# Substitutions in an antibody Fv modelled against bleomycin resistance protein

Target, bleomycin resistance protein from Pseudomonadota: MPTVPSRSIAQTVAFYRRLGFVGDAHPHDAGYAILQRGDVELHFFAHPNLDPAACYAGCYIRVGDADALHAAMNVATLPALGIPRLDPVGDKPWGMREFAIVDESGNLIRIGQVIASG

Starting Fv, with heavy and light chains each numbered sequentially: VH: QVQLVQSGAEVKKPGSSVKVSCKASGGYFELYRFSWVRQAPGQGLEYLGEVSLLLERINYNKKFKGRVTITADKSTSTAYMELSSLRSEDTAVYYCARKGDYDDYGFDDKEYWGQGTMVTVSS VL: DVVMTQSPLSLPVTLGQPASISCRSSQSFNEYAAKMFLNWFQQRPGQSPRRLIYKLSNLDSGVPDRFSGSGSGTDFTLKISRVEAEDVGVYYCMQHESSPPTFGQGTKLEIK

Modelled complex:
């Protein structure tokens, strides 16, 4: 399971809920959260002094349909630049059709599907 | 196979600048982060900064604020570090490193280091 | 900056015997931060550094299983279960939780 830092668990939960994730802070530990959307599951731990512009964390998540997921997340109308943002989906030279979320803590969450090769 | 090949050793006068290159072969240049680390003779390792084309982000060690410039050229798969206003304390081997901290499907996630570039600052 | 302090700075070891290198941080890492942001590097004589361990305890590709990493809070340890001749070099811990990333001062491992 990908686990990444959060400068505010409450704000992180709110951010990912806008993107259609479900979940909450741990009932006995407000410094930890688990968020899920379909087969995507993300874990967050509190790091209140985190500088989003200097964040080094992230993960890559393989999905079955990157376009459908991006379209569903795009209804949140996040910016296409800066922190936070939702990058456009597209084919990458490394063989993936992918997009990225940069969340409010500066984490890079890359989401993609394998482009079938002959 | 990934290789990082750095430019050759340089001898510089105090007050001048040096620009070290790091050419990456293998892999997808724009996918990775490239860090710069130096090592003064007989001393430990010191981080200078890092560039990520994917994140569109450059981070610097604030100790070097205003003296270090890090860039990257996707068309030549080359990262650069320029250190200005050189002092004798800047004499060191300068390393570039490619960071592989993510599990990328079909990609090599190893961390690779260049061979190092000796920069000597003397009058 | 987070200061990483290694002990010992010089570590002579007999071949085949265990070795242990300590690293102490000036700031405490919670359990998850340590599992994200603590690495160990090896620098053999005349060579560039090489990452050995990432995310506290994960061996990098090609690193033999005689190496292990552990720790919590401010105290972290690299262990070699049986030292071999190829293990000679300098070992560095490194944190990248706080900017800038910082290295310990290094531990020189030698065969006695």
């Amino acid at each position: 399971m990908p686990t990444v830092p959060s400068r505010s668990i409450a704000q992180t939960v709110a951010f990912y809920r806008r993107l259609g994730f479900v979940g909450d802070a741990h009932p006995h530990d407000a410094g930890y959260a688990i968020l899920q959307r379909g087969d995507v599951e993300l874990h967050f731990f509190a790091h209140p002094n985190l500088d989003p512009a200097a964040c080094y964390a992230g993960c890559y998540i393989r999905v079955g349909d990157a376009d459908a997921l991006h379209a569903a997340m795009n209804v949140a109308t996040l910016p296409a630049l800066g922190i936070p943002r939702l990058d456009p989906v597209g084919d990458k030279p490394w063989g993936m059709r992918e997009f990225a979320i940069v969340d409010e803590s500066g984490n890079l969450i890359r989401i993609g599907q394998v482009i079938a090769s002959g | 196979q990934v290789q990082l090949v750095q430019s050759g050793a340089e001898v510089k006068k105090p007050g001048s600048s040096v620009k070290v290159s790091c050419k990456a072969s293998g892999g997808y240049f724009e996918l990775y982060r490239f860090s710069w680390v130096r090592q003064a003779p007989g001393q430990g390792l010191e981080y200078l900064g890092e560039v990520s084309l994917l994140l569109e982000r450059i981070n610097y060690n604030k100790k070097f604020k205003g003296r270090v410039t890090i860039t990257a050229d996707k068309s030549t798969s080359t990262a650069y570090m320029e250190l200005s206003s050189l002092r004798s304390e800047d004499t060191a081997v300068y390393y570039c490193a490619r960071k592989g901290d993510y599990d990328d499907y079909g990609f090599d996630d190893k961390e690779y280091w260049g061979q190092g570039t000796m920069v000597t600052v003397s009058s | 900056d987070v200061v990483m302090t290694q002990s010992p700075l010089s570590l002579p070891v007999t071949l085949g015997q265990p070795a242990s290198i300590s690293c102490r941080s000036s700031q405490s890492f919670n359990e998850y931060a340590a599992k994200m942001f603590l690495n160990w590097f090896q620098q053999r004589p005349g060579q560039s550094p090489r990452r050995l361990i990432y995310k506290l305890s994960n061996l990098d590709s090609g690193v033999p299983d005689r190496f292990s990493g552990s720790g919590s809070g401010t105290d972290f340890t690299l262990k070699i279960s049986r030292v071999e001749a190829e293990d000679v070099g300098v070992y560095y811990c490194m944190q990248h939780e706080s900017s800038p990333p910082t290295f310990g001062q290094g531990t020189k491992l030698e065969i006695k």

All structures and effects described here were predicted, and none rests on a binding measurement.

## Trial 1

The substitution light Glu97Met was made in CDR-L3 of the starting design, which served as the initial reference. The glutamate had rested against target His47 and hydrogen-bonded to it. Predicted affinity for the target improved, and the variant became the reference.

Methionine kept the packing against target His47 without the hydrogen bond. Elsewhere, heavy Tyr102 lost its bond to the backbone of target Ala57 and its packing against target Cys59. A flexible, neutral side chain may have suited the histidine ring better than a carboxylate, which is costly to remove from water.

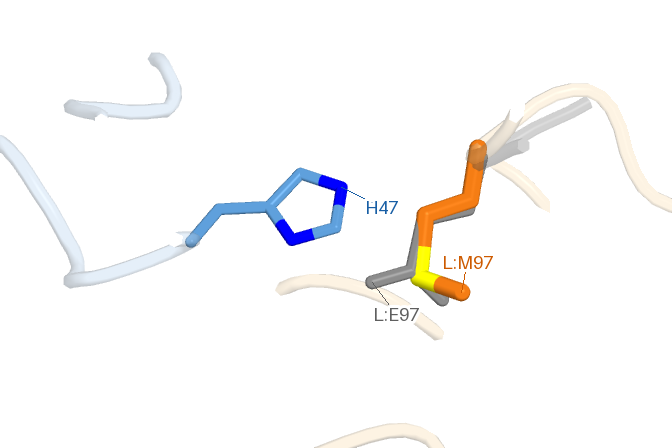
Light Glu97Met beside target His47, with the old side chain in gray, the new one in orange and the target in blue. The close-ups each come from a single predicted structure, whose polar contacts are dashed; the discussion ignores those that don't recur across predictions.

## Trial 2

Light Tyr32Leu replaced a CDR-L1 ring that lay against target Tyr32 and Phe45. Carrying this substitution, the binder formed a weaker predicted interaction than the reference did, and the tyrosine was retained.

Leucine still reached both target residues. The difference plausibly lay in the quality of the packing, since a branched aliphatic group cannot reproduce the contacts between aromatic rings.

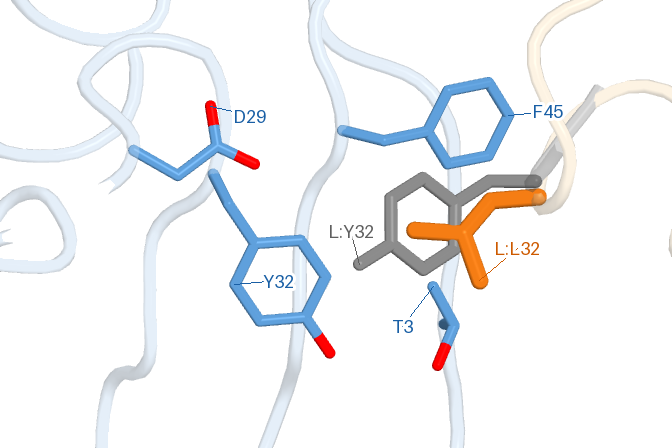
Light Tyr32Leu with target Thr3, Asp29, Tyr32 and Phe45.

## Trial 3

Heavy Asp104Ser in CDR-H3 was combined with light Asn30Ser in CDR-L1. The aspartate had only grazed target Tyr60, whereas the asparagine had hydrogen-bonded to the backbone of target Ala46. The pair gave essentially no change in predicted binding and was not adopted.

Heavy Ser104 remained at the edge of target Tyr60. Light Ser30 gave up the hydrogen bond and merely brushed target Phe45. That bond appeared dispensable, although opposing effects of the two substitutions could not be excluded.

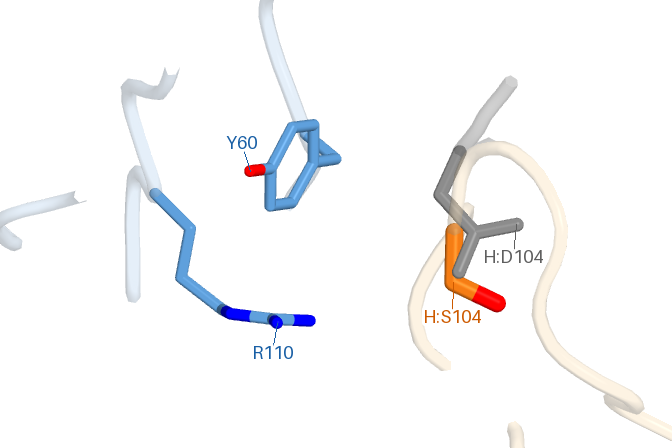
Heavy Asp104Ser with target Tyr60 and Arg110.

## Trial 4

Light His96Trp enlarged a CDR-L3 residue that had made no consistent contact with the target. The effect was a tighter modelled hold, and the substitution joined light Met97 in the reference.

The indole lay against target Tyr56 and Ala57. Added nonpolar contact was one possible explanation, but the benefit could also have come from removing the histidine.

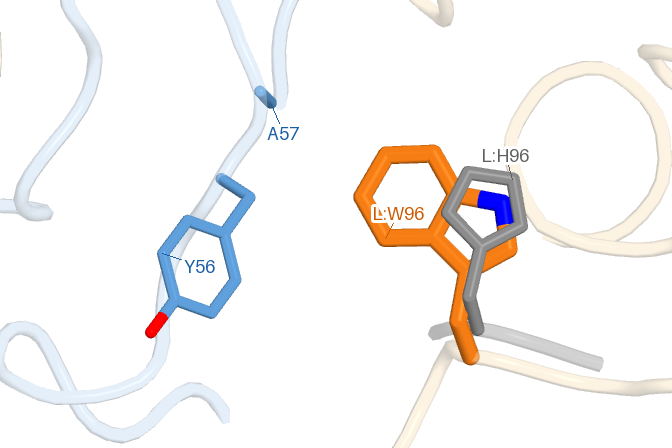
Light His96Trp with target Tyr56 and Ala57.

## Trial 5

Heavy Asp104Ser was paired with light Met97Asp. Heavy Asp104 had made marginal contact with target Tyr60, while light Met97 had leaned on target His47 and bonded to it through its own backbone. The modelled interface was plausibly less stable afterwards, and both substitutions were discarded.

Heavy Ser104 had no persistent partner. Light Asp97 touched and hydrogen-bonded to target His47, but light Phe37 lost its packing against target Phe45. The result agreed with Trial 1 in suggesting that a carboxylate was unfavorable at light position 97, though this trial alone could not separate the two substitutions.

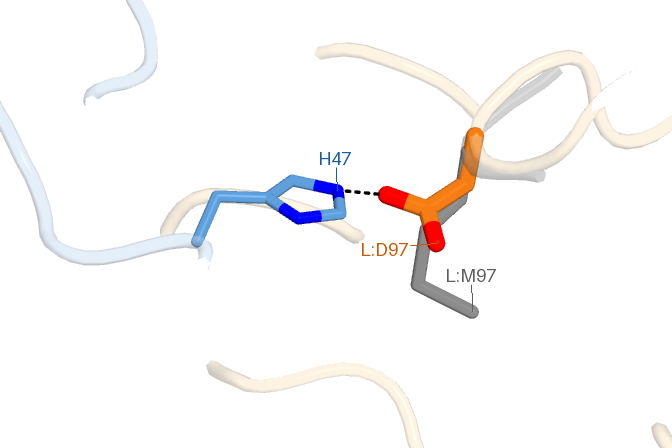
Light Met97Asp with target His47.

## Trial 6

Heavy Glu30Trp and heavy Asn59Trp placed tryptophans in CDR-H1 and CDR-H2. The glutamate had rested on target Trp94. The asparagine had contacted target Ala54 and Tyr56, with hydrogen bonds to target Tyr56 and the backbone of target Ala53. Predicted affinity worsened greatly, and the reference was kept.

Heavy Trp30 covered target Pro93 and Trp94, but heavy Trp59 scarcely reached target Ala54 and made neither hydrogen bond. Heavy Leu55 and Arg57 both lost packing against target Tyr56, and the arginine also lost its bond to the backbone of target Pro52. Disruption of CDR-H2 by a bulky ring was the likeliest cause, although neither substitution was tested alone.

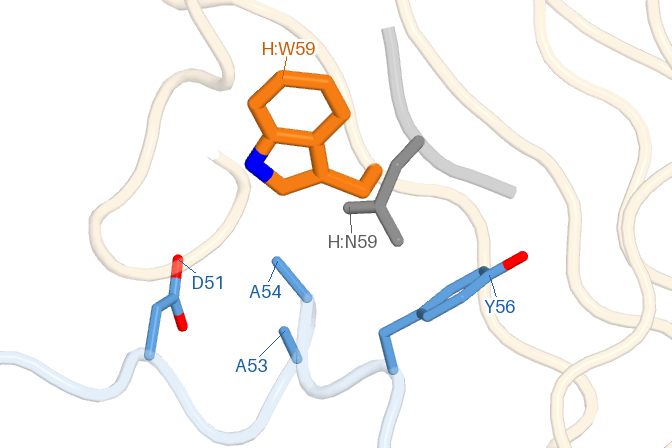
Heavy Asn59Trp with target Asp51, Ala53, Ala54 and Tyr56.

## Trial 7

Heavy Leu54Ile shifted the branch point of a CDR-H2 side chain seated against target Leu108 and Arg110. With isoleucine, the computed interaction roughly matched that of the reference, and the leucine stayed.

Both contacts were preserved, suggesting that this patch accepted either shape of a medium-sized hydrophobic side chain.

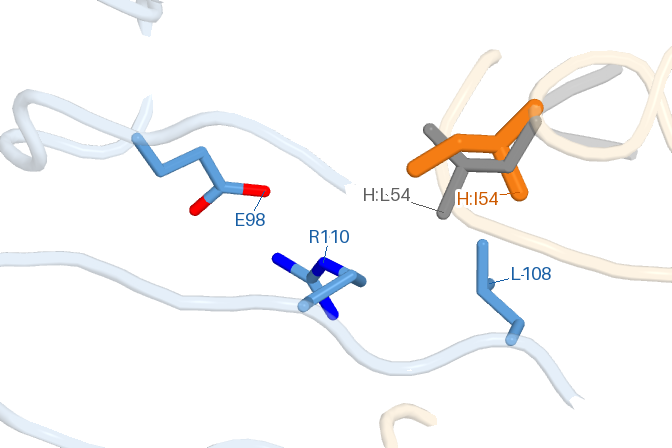
Heavy Leu54Ile with target Glu98, Leu108 and Arg110.

## Trial 8

Heavy Asp104Ser was tested alone, removing a carboxylate that only skimmed target Tyr60. It produced no appreciable change in predicted binding and was not carried forward.

Serine made glancing contact with target Tyr60 and Arg110, so neither side chain seemed to contribute much in this setting. Because Trial 5 had used the same reference, its decline could now be attributed more plausibly to light Met97Asp.

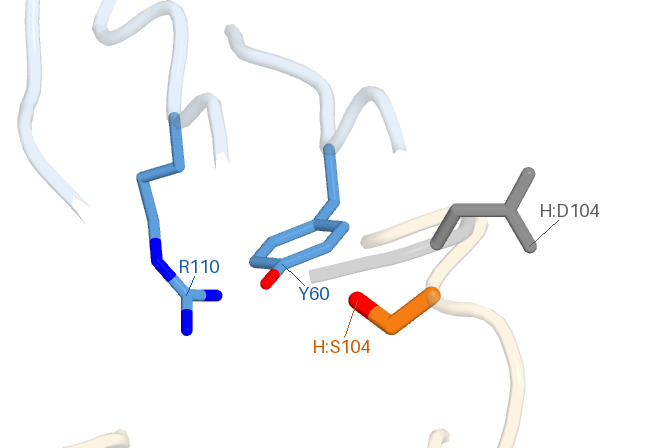
Heavy Asp104Ser near target Tyr60 and Arg110.

## Trial 9

Heavy Tyr28Met replaced a CDR-H1 tyrosine that lay across target Pro93 and Trp94 and hydrogen-bonded to the proline's backbone. The binder's modelled hold on the target loosened, and the substitution was rejected.

Methionine touched both residues but lacked the hydrogen bond, and heavy Asn59 also lost its bond to the backbone of target Ala53. Tyrosine probably suited this loop because it offered a flat packing surface and a hydroxyl donor together.

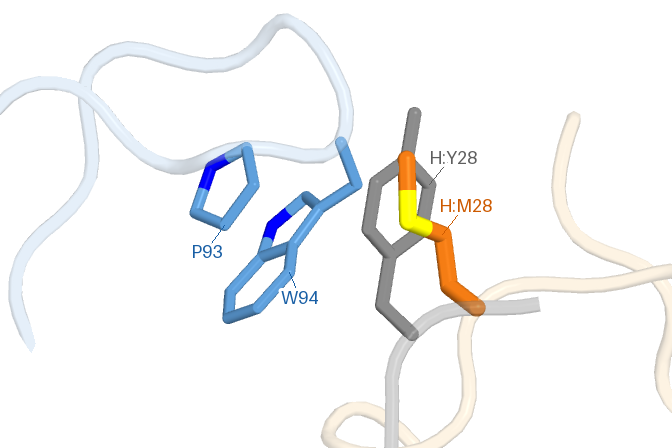
Heavy Tyr28Met with target Pro93 and Trp94.

## Trial 10

Heavy Tyr102Trp in CDR-H3 was combined with light Phe37Leu in CDR-L1. The tyrosine had lightly touched target Gly58 and Cys59, while the phenylalanine had nestled against target Pro5, Phe45 and His47. The result was a worse predicted binder, and neither substitution was kept.

Heavy Trp102 only brushed target Tyr60, and light Leu37 retained just a faint contact with target Phe45. Light Met36 gained packing against target Thr3, while heavy Asn59 lost its bond to the backbone of target Ala53. Removal of the well-seated phenyl ring was a reasonable explanation, but the tryptophan may have contributed.

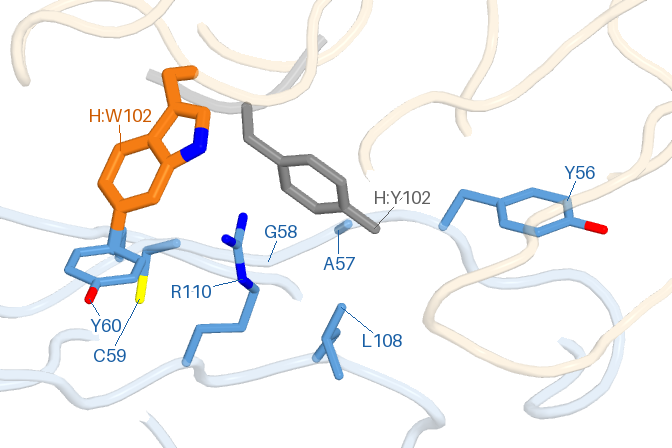
Heavy Tyr102Trp with target Gly58, Cys59, Tyr60 and their neighbors.

## Trial 11

Heavy Arg57Thr shortened a CDR-H2 residue that had bonded to the backbone of target Pro52 and Cys55 and lain along target Ala53 and Tyr56. Predicted affinity was approximately maintained, and the reference remained unchanged.

Threonine kept only slight contact with target Ala53. Heavy Leu55 gained packing against target Val102, and heavy Asn59 lost its packing against target Tyr56. The contacts did not readily explain this tolerance; the arginine's bonds may have done little more than repay the cost of ordering and desolvating it.

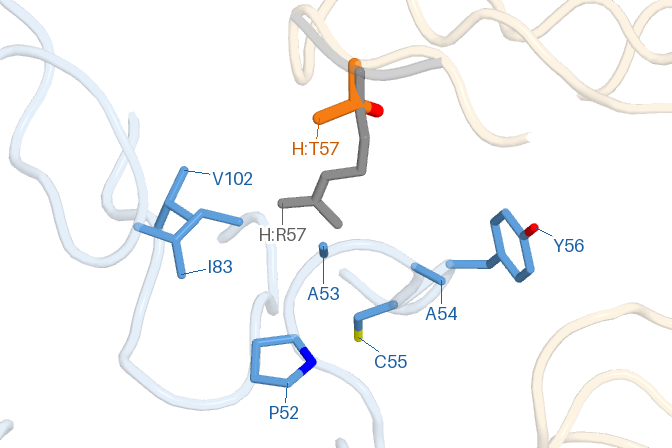
Heavy Arg57Thr with target Pro52 through Tyr56, Ile83 and Val102.

## Trial 12

Heavy Leu31Gly removed a CDR-H1 side chain that had leaned on target Trp94. Carrying glycine, the binder was predicted to interact about as strongly as the reference, which was retained.

The glycine backbone hydrogen-bonded to target Arg110. Heavy Tyr105 gained contact with target Pro2, whereas heavy Asn59 lost its hydrogen bond to target Tyr56. These gains and losses may have roughly cancelled.

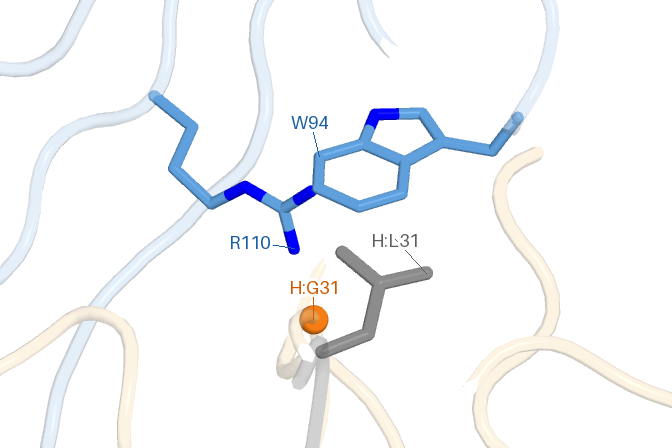
Heavy Leu31Gly with target Trp94 and Arg110.

## Trial 13

Light Trp96Ser removed the indole that had covered target Tyr56 and Ala57 since Trial 4. Computed binding was essentially unchanged, and tryptophan remained in the reference.

Serine made no lasting target contact, and light Phe37 lost its packing against target Phe45. Indole packing was therefore an insufficient explanation for Trial 4. Replacing histidine may have mattered more, for reasons that the contacts did not reveal.

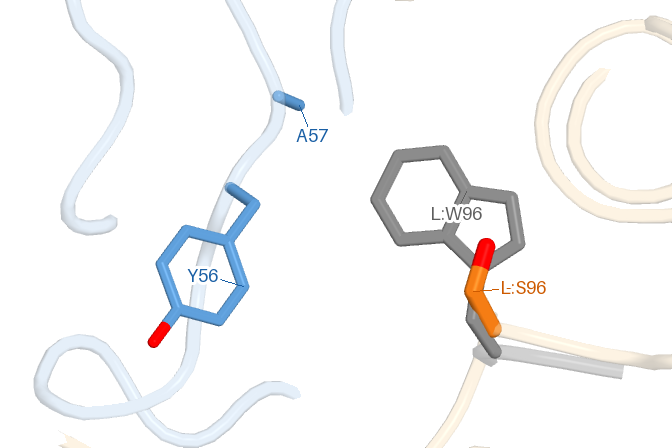
Light Trp96Ser with target Tyr56 and Ala57.

## Trial 14

Heavy Tyr102Thr and heavy Tyr105Pro replaced two CDR-H3 tyrosines. The first had grazed target Gly58 and Cys59, and the second target Tyr60. Together the substitutions tightened the predicted hold on the target, and both entered the reference.

Heavy Thr102 settled against target Tyr60, and the two residues formed a hydrogen bond between their backbones. Heavy Pro105 had no regular target contact, but neighboring heavy Asp104 gained a salt bridge to target Arg62. Heavy Arg57 exchanged packing against target Tyr56 for a bond to the backbone of target Ala53. A smaller residue and a conformationally restricted proline may have reshaped the loop to fit the target strand, although their separate contributions were not resolved.

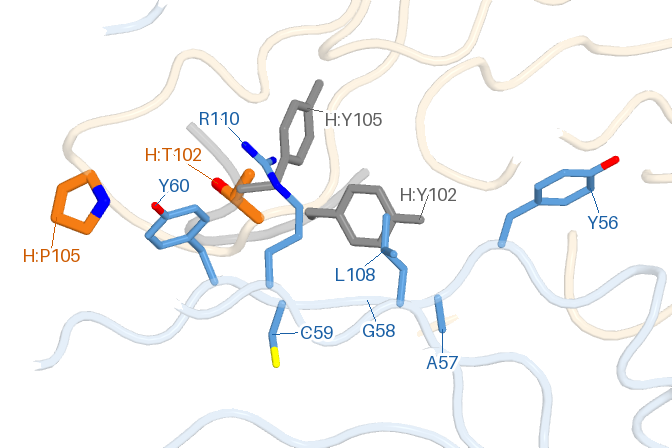
Heavy Tyr102Thr and Tyr105Pro with target Tyr56 through Tyr60, Leu108 and Arg110.

## Trial 15

Heavy Asp104Ser was applied to the new reference, in which the aspartate paired with target Arg62. The resulting interface was plausibly less stable in the prediction, and the aspartate was kept.

Serine hydrogen-bonded to target Arg110, but the salt bridge disappeared, as did the contacts of heavy Thr102 and Phe107 with target Tyr60. New packing of heavy Pro105 against target Tyr60 and Arg62, and of heavy Arg57 against target Tyr56, evidently did not compensate. The contrast with Trial 8 suggested that the aspartate became valuable only once the loop presented it to a charged partner.

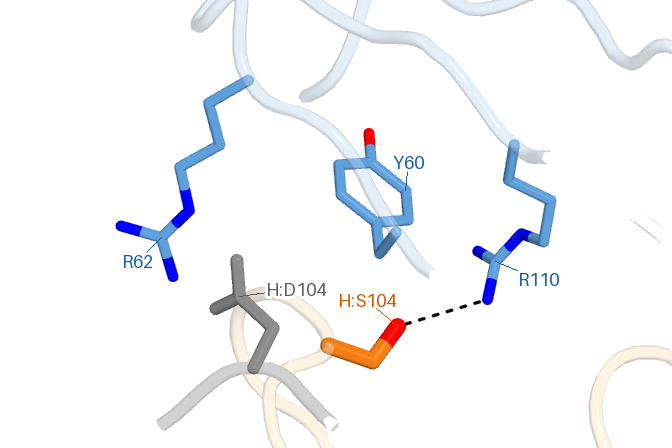
Heavy Asp104Ser with target Tyr60, Arg62 and Arg110.

## Trial 16

Heavy Tyr28Val replaced the ring that covered target Pro93 and Trp94 and bonded to the proline's backbone. Predicted affinity worsened, and the tyrosine was retained.

Valine contacted both residues without the hydrogen bond. Heavy Glu30 lost its packing against target Trp94, and heavy Thr102 lost both interactions with target Tyr60. As with methionine in Trial 9, nonpolar contact alone appeared insufficient, though neither variant distinguished the value of the ring from that of its hydroxyl.

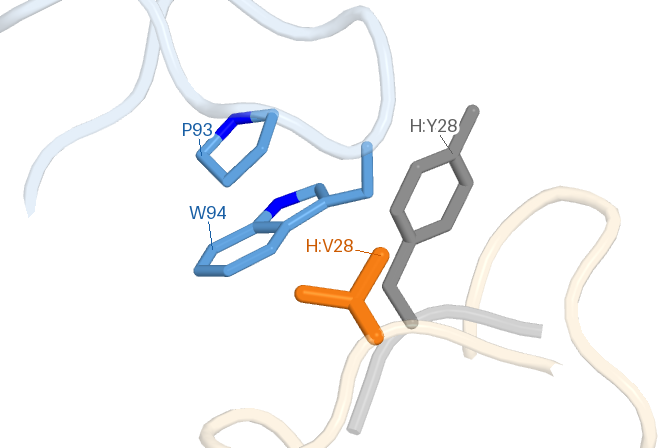
Heavy Tyr28Val with target Pro93 and Trp94.

## Trial 17

Heavy Leu55Glu introduced a charge in CDR-H2, where leucine had rested on target Leu108 and bonded through its backbone to target Arg85. With glutamate, the modelled interaction was weaker than that of the reference, and the substitution was discarded.

Both local contacts persisted, but others shifted. Heavy Arg57 left target Ala53 and bonded to the backbone of target Gly106, and heavy Thr102 lost its backbone bond to target Tyr60. Heavy Leu54 and Asp104 gained packing against target Trp94 and Tyr60, respectively. Placing a carboxylate against a hydrophobic residue probably carried a desolvation penalty, to which the rearrangement may have added.

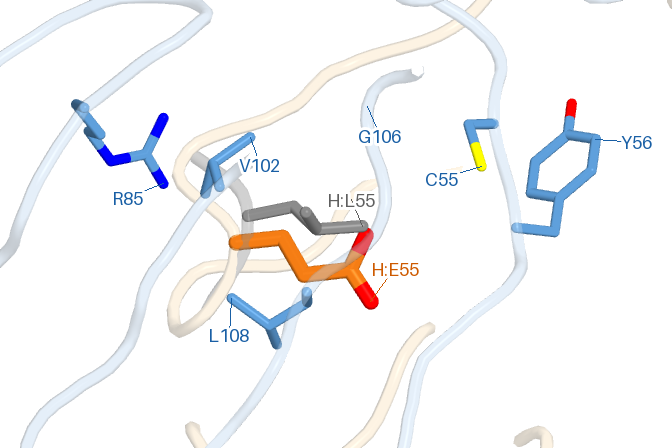
Heavy Leu55Glu with target Arg85, Val102, Gly106, Leu108 and nearby residues.

## Final design and interface preferences

The best design was the reference established in Trial 14, carrying light Glu97Met, light His96Trp, heavy Tyr102Thr and heavy Tyr105Pro. Its predicted binding was far better than that of the starting Fv, and its interface was modelled with confidence.

Final sequence: VH: QVQLVQSGAEVKKPGSSVKVSCKASGGYFELYRFSWVRQAPGQGLEYLGEVSLLLERINYNKKFKGRVTITADKSTSTAYMELSSLRSEDTAVYYCARKGDTDDPGFDDKEYWGQGTMVTVSS VL: DVVMTQSPLSLPVTLGQPASISCRSSQSFNEYAAKMFLNWFQQRPGQSPRRLIYKLSNLDSGVPDRFSGSGSGTDFTLKISRVEAEDVGVYYCMQWMSSPPTFGQGTKLEIK

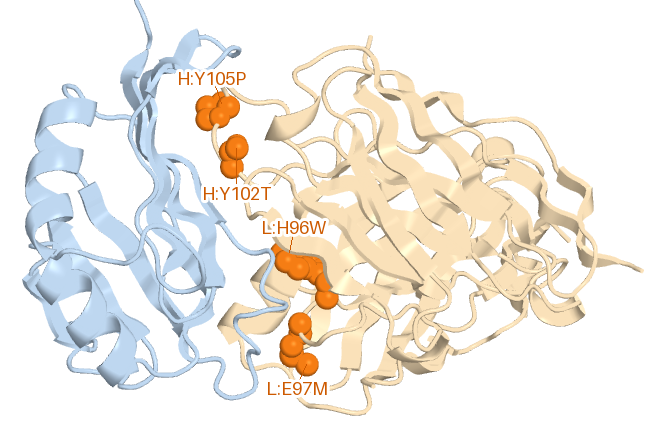
The final complex, with the target in pale blue, the binder in pale orange and the side chains that differ from the start as orange spheres.

In the heavy chain, the predictions favored tyrosine at position 28 against target Pro93 and Trp94, and aliphatic residues at positions 54 and 55 against target Leu108, with leucine or isoleucine acceptable at 54. They also favored heavy Thr102 and Pro105 as a pair, together with heavy Asp104, in a loop that met the backbone of target Tyr60 and the charge of target Arg62. In the light chain, they favored an aromatic residue at position 32 against target Tyr32 and Phe45, and neutral methionine at position 97 beside target His47. Tryptophan was preferred to histidine at light position 96, although serine did about as well as tryptophan. Support for compact, polar heavy Asn59 and aromatic light Phe37 came only from paired substitutions.

The predictions disfavored acidic residues at heavy position 55 and light position 97, nonaromatic replacements for heavy Tyr28 or light Tyr32, and especially the pair of tryptophans at heavy positions 30 and 59. Heavy Leu31 and Arg57 tolerated smaller residues despite their contacts, whereas heavy Asp104 tolerated serine only before it had acquired a salt-bridge partner.